Q: What is the target, and where is the site?

A: It is a MarR family transcriptional regulator from Lysinibacillus endophyticus, possibly a single domain. The site spans helices and loops, mixing nonpolar and charged side chains.

Q: The target sequence is: MKINSSLIETVMNSLFVAKKTFEALPPLPPGIKPIYHRVLNLLYLNKEQEKEFRVSELSVALDMQLPNMTKIINEMTDSGLVQKVRSNQDKRAVFIQITEEGTDYFINHVLVYRKRLQEEFEDIDEEDCYTMIRMIHTIQKKIQKAYDRNGEM

The starting 70-residue minibinder is: MRKRLNEDDFSEWEEQNMKIFGGLFSMSLLERVADKLDFKSWEDIKEYYSKYYSESALEEMKRLAEILFQ

What is the evidence?

A: All structures and outcomes here are computed predictions, not measurements. Each trial modifies the incumbent, the best design so far, and is compared with it.

Q: Evaluate the effect of L24M with Y53F on the binder's affinity.

A: Predicted affinity decreases sharply. Binder loop residue Leu24 rests on target Asn41 and Leu42, whereas methionine moves to Leu45. Binder Phe53 still meets target Leu42 and Ala61, but lacks tyrosine's hydroxyl and loses the hydrogen bond to Ala61's backbone. Either substitution could be responsible.

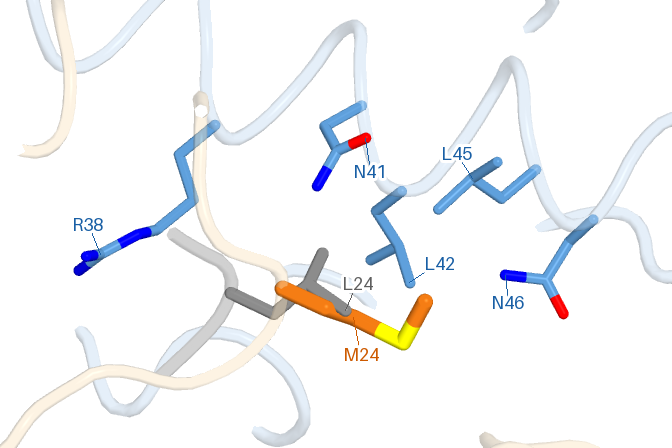
L24M near target Asn41, Leu42 and Leu45, with the old side chain gray, the new one orange and target residues blue. Throughout, dashed lines are the polar contacts of just the one model drawn; the discussion ignores those that don't recur across predictions.

Q: If we make F25Q, do we lose affinity?

A: Yes, predicted affinity falls steeply. Neither side chain at this binder loop position steadily touches the target, so direct contacts offer no explanation. Nearby, binder Ile20 trades target Phe22 for Arg114 and Leu117, suggesting that Phe25 helps shape the binder.

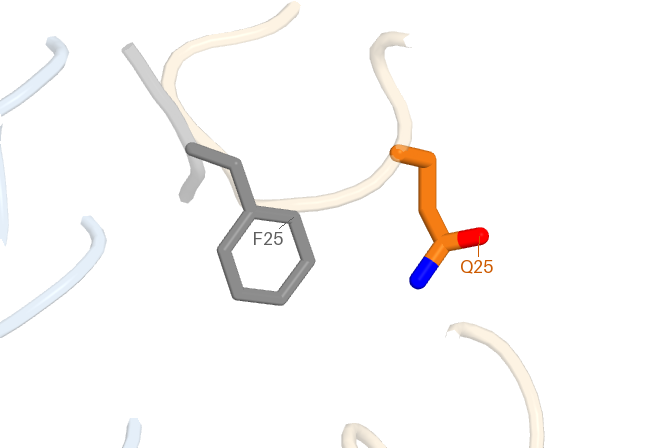
F25Q, with the old binder overlaid on the new pose and no target residue close enough to draw.

Q: Does E15L with A57Q confer improved recognition?

A: Yes, modelled recognition improves, and this becomes the incumbent. In the binder's first helix, Leu15 lies against target Pro34 as glutamate did, plausibly a better match for that nonpolar ring. Gln57, in the fourth helix, grazes target Leu45, and binder Arg4 gains contact with target Val60, Asp63 and Met64. Neither substitution can be credited alone.

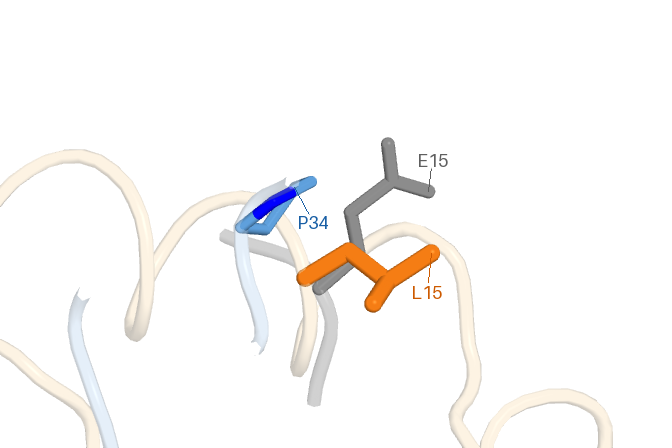
E15L beside target Pro34.

Q: In your opinion, does Q16F push affinity up or down?

A: Up, by prediction, so Phe16 is carried forward. In the binder's first helix, Gln16 only brushes target Phe22 and Leu25, while phenylalanine settles against both. Covering this hydrophobic patch with a nonpolar group probably helps.

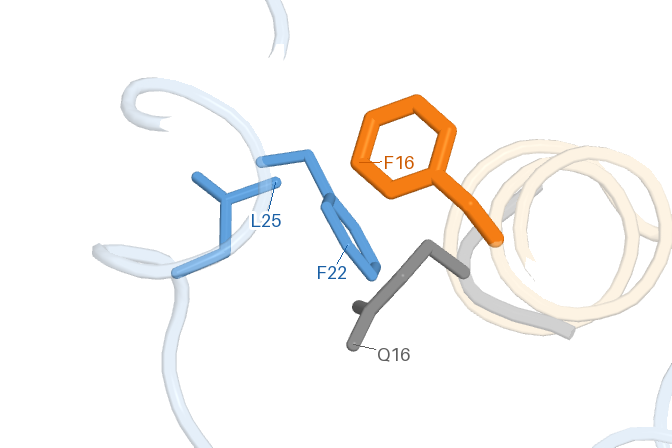
Q16F beside target Phe22 and Leu25.

Q: Is R4M with L5N expected to increase affinity?

A: No; a decrease is expected. In the binder's N-terminal loop, Arg4 lies across target Val60, Asp63, Met64 and Gln65, while Leu5 forms backbone-to-backbone hydrogen bonds with Asp63 and Gln65. Neither replacement holds a steady contact, and binder Glu7 loses its salt bridge to target Lys33. The segment seems to slip.

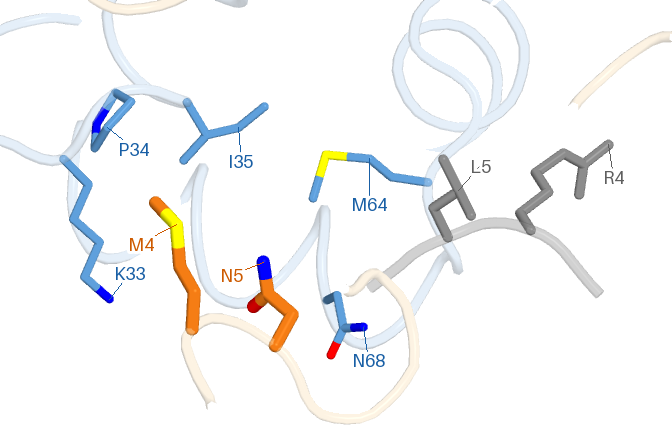
R4M and L5N near target Lys33, Met64 and Asn68, with the old binder overlaid on the new pose.

Q: Does the F21S variant bind more tightly or more loosely than the incumbent?

A: More loosely, in the model. Phe21, ending the binder's first helix, leans on target Arg114 and Leu117. Serine offers only a backbone hydrogen bond to Arg114 and is probably too small to cover that surface.

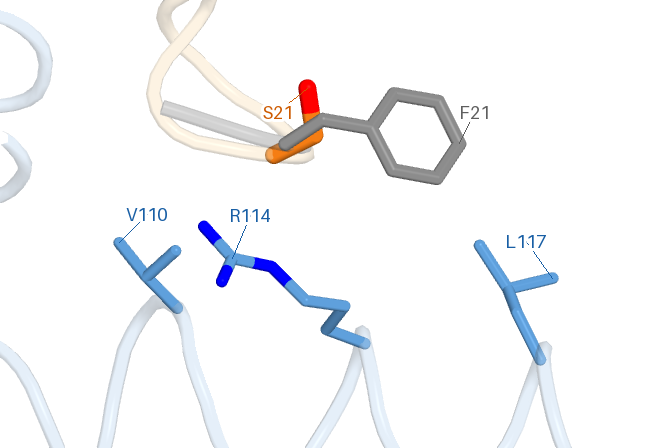
F21S near target Val110, Arg114 and Leu117.

Q: Evaluate the effect of R4Y on affinity.

A: Computed affinity decreases. Binder Tyr4 covers the same target residues as arginine, but its backbone hydrogen bond to Gln65 disappears. Losing a positive charge near target Asp63 may also matter.

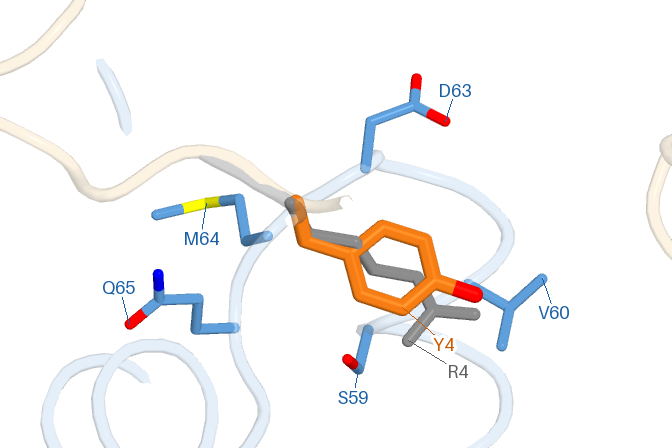
R4Y near target Val60, Asp63, Met64 and Gln65.

Q: If we make L5M, Y49H, Q57L and I67D, do we lose affinity?

A: Yes, predicted affinity falls greatly, and the incumbent stays. The model cannot place this binder reliably. Besides Leu5's backbone bonds, the substitutions put at risk binder Tyr49's contact with target Ala61, Gln57's with Leu45, and Ile67's light touch on Ile133 and Arg134. No culprit can be singled out.

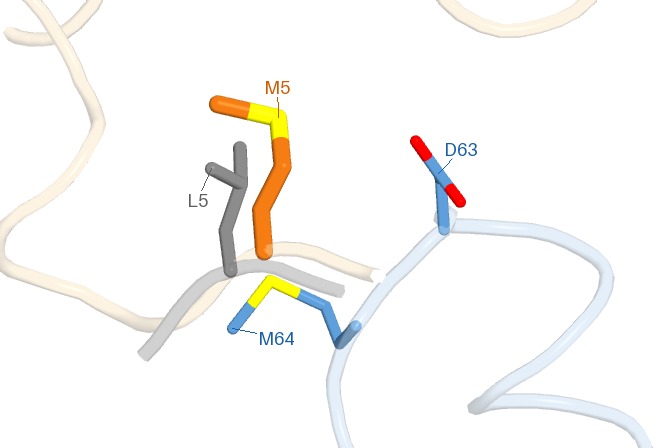
L5M near target Asp63 and Met64.

Q: Does L5I with L24H confer improved recognition?

A: No, predicted recognition worsens greatly. Binder Ile5 loses the backbone pairing with target Asp63 and Gln65, perhaps because its beta branch fits poorly. Binder His24 merely skims target Asn41 and Arg114, giving up leucine's contact with Leu42 and backbone hydrogen bond to Arg38. Both loops are disturbed, so blame is uncertain.

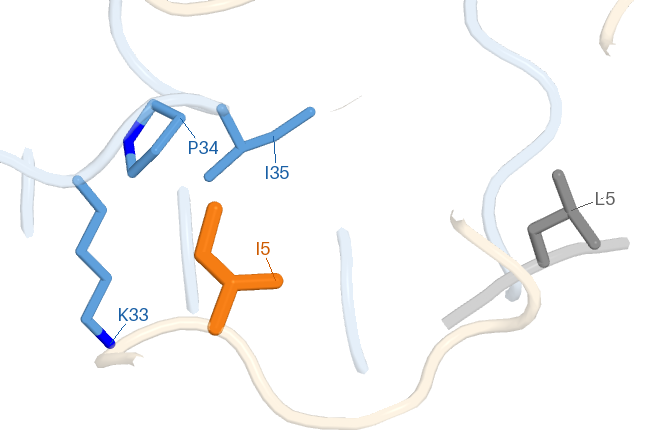
L5I near target Lys33, Pro34 and Ile35, with the old binder overlaid on the new pose.

Q: Does Y52S with Q57D push affinity up or down?

A: Far down, by prediction. Tyr52, in the binder's third helix, spreads over target Phe53, Glu57, Val60 and Ala61; serine reaches only Ala61. Binder Asp57 hardly reaches target Leu45, an unsuitable partner for a charge. Lost nonpolar coverage is a likely cause, though the two effects cannot be separated.

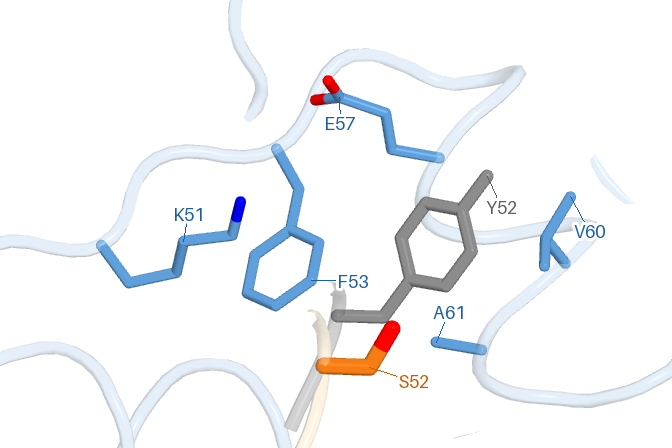
Y52S near target Phe53, Glu57, Val60 and Ala61.

Q: Is K36E expected to increase affinity?

A: No; a large decrease is expected. Lys36, in the binder's second helix, forms a salt bridge with target Asp63. Glutamate makes no lasting contact and is presumably repelled. Binder Arg4 and Arg32 pair with Asp63 instead, without making up the loss.

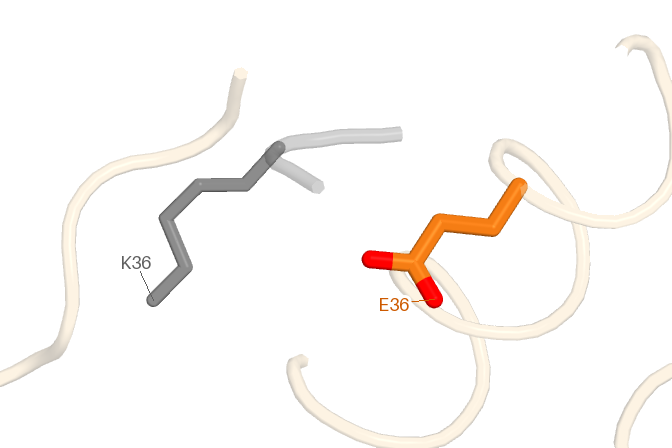
K36E, with the old binder overlaid on the new pose and no target residue near enough to show.

Q: Does the G22Y variant bind more tightly or more loosely than the incumbent?

A: Much more loosely, by prediction, with no dependable placement on the target. Binder Gly22, just after the first helix, hydrogen-bonds through its backbone to target Asn41. Tyrosine may be too bulky here, or unable to adopt glycine's backbone shape.

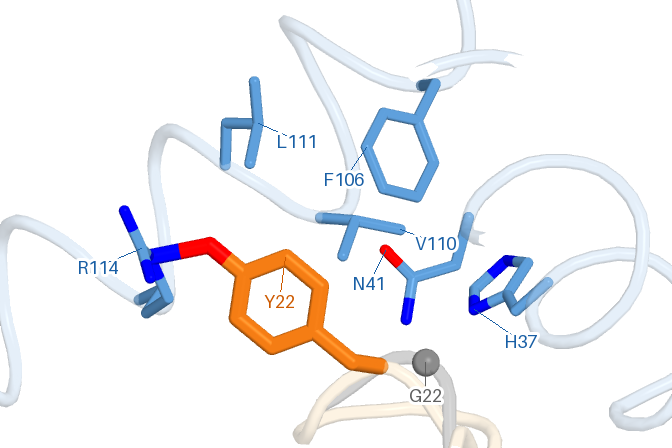
G22Y near target His37, Asn41, Val110 and Arg114.

Q: Evaluate the effect of M18G on affinity.

A: Modelled affinity decreases. Met18, in the binder's first helix, nestles against target Pro34, Ile35 and Arg38. Glycine keeps the backbone hydrogen bond to target His37 but loses all that packing, and may also loosen the helix.

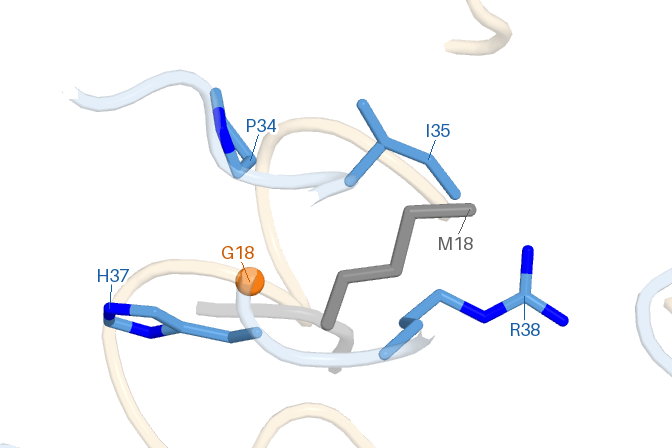
M18G near target Pro34, Ile35, His37 and Arg38.

Q: If we make F16A, G23S, K36R and R63K, do we lose affinity?

A: No, we are predicted to gain it, and all four are kept. Binder Ala16 retains target Phe22 but releases Leu25, so a large ring is not essential here. Binder Ser23 only grazes target Arg38 and Asn41, losing glycine's backbone bond to Arg38. Binder Arg36 preserves the salt bridge to target Asp63. In the binder's fourth helix, Lys63 hydrogen-bonds to and rests on target Tyr130, where arginine had no steady partner. That could contribute, but no substitution is isolated.

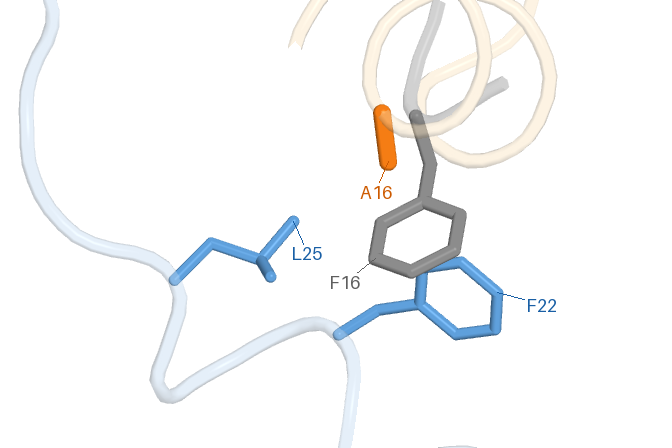
F16A beside target Phe22 and Leu25.

Q: Does L5A with E7D, K19H and Y53D confer improved recognition?

A: No, computed recognition worsens greatly, and the pose shifts. Binder Ala5 and Asp7 disengage, sacrificing the backbone pairing and Glu7's salt bridges to target Lys33 and Lys71. Binder Lys19 reaches target Pro27 and Leu28 and hydrogen-bonds to Pro26's backbone; histidine makes only glancing contacts around His37. Binder Asp53 loses target Ala61 and scarcely touches Leu42. Any of these losses could matter.

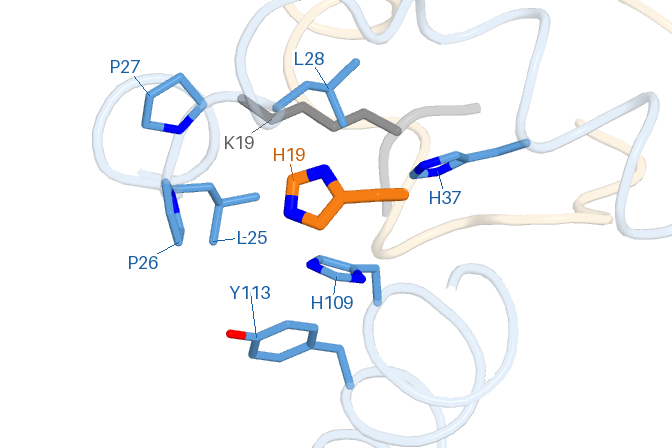
K19H near target Pro26, Pro27, Leu28 and His37.

Q: Do L5F, E7M, L15I and F21Y together push affinity up or down?

A: Down, the model says. Binder Phe5 preserves the backbone pairing, Ile15 still meets target Pro34, and Tyr21 lies on target Arg114 and Leu117. Binder Met7 touches target Lys33 and Ile72 but forfeits both salt bridges and the hydrogen bonds to Asn68. That is the most visible loss, though not a proven cause.

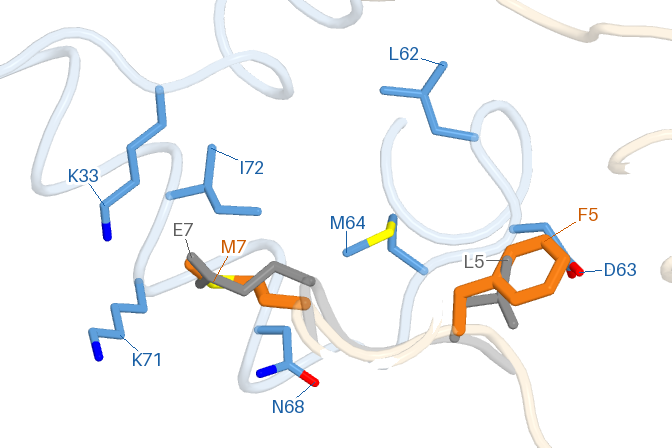
E7M and L5F near target Lys33, Asp63, Asn68 and Lys71.

Q: Which design comes out best overall?

A: The one carrying E15L, Q16A, G23S, K36R, A57Q and R63K relative to the start. It is predicted to bind far better, with a confidently modelled interface.

Its sequence is: MRKRLNEDDFSEWELANMKIFGSLFSMSLLERVADRLDFKSWEDIKEYYSKYYSESQLEEMKKLAEILFQ

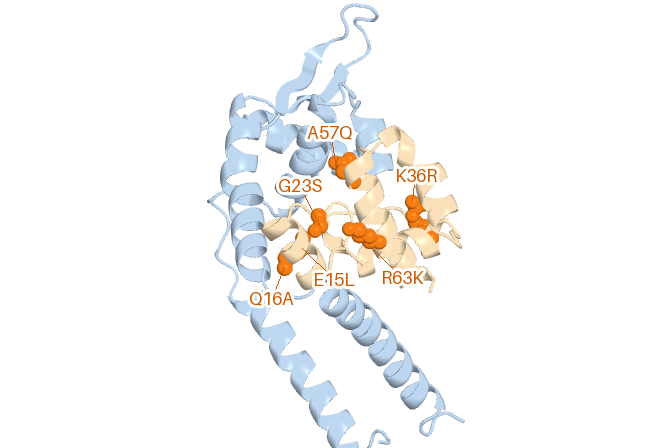
The whole complex, with the target pale blue, the binder pale orange and side chains differing from the start as orange spheres.

Q: What does this target want from a binder?

A: The predictions favor nonpolar coverage framed by matched charges. Single substitutions support binder Met18 against target Pro34 and Ile35, Phe21 against Arg114 and Leu117, and a nonpolar residue at binder position 16 against Phe22. They also favor Arg4 and a positive residue at 36 near target Asp63, glycine at 22, and Phe25 despite its lack of direct contact.

Grouped substitutions suggest, less certainly, keeping binder Leu5 for backbone pairing, Glu7 for target Lys33 and Lys71, Lys19 for the Pro26 loop, Leu24 for Leu42, and Tyr52 and Tyr53 around Ala61. Binder Leu15, Gln57 and Lys63 also belong to favored combinations. The predictions argue against a negative charge facing target Asp63, bulk at binder position 22, and shrinking the side chains at 18, 21 or 52.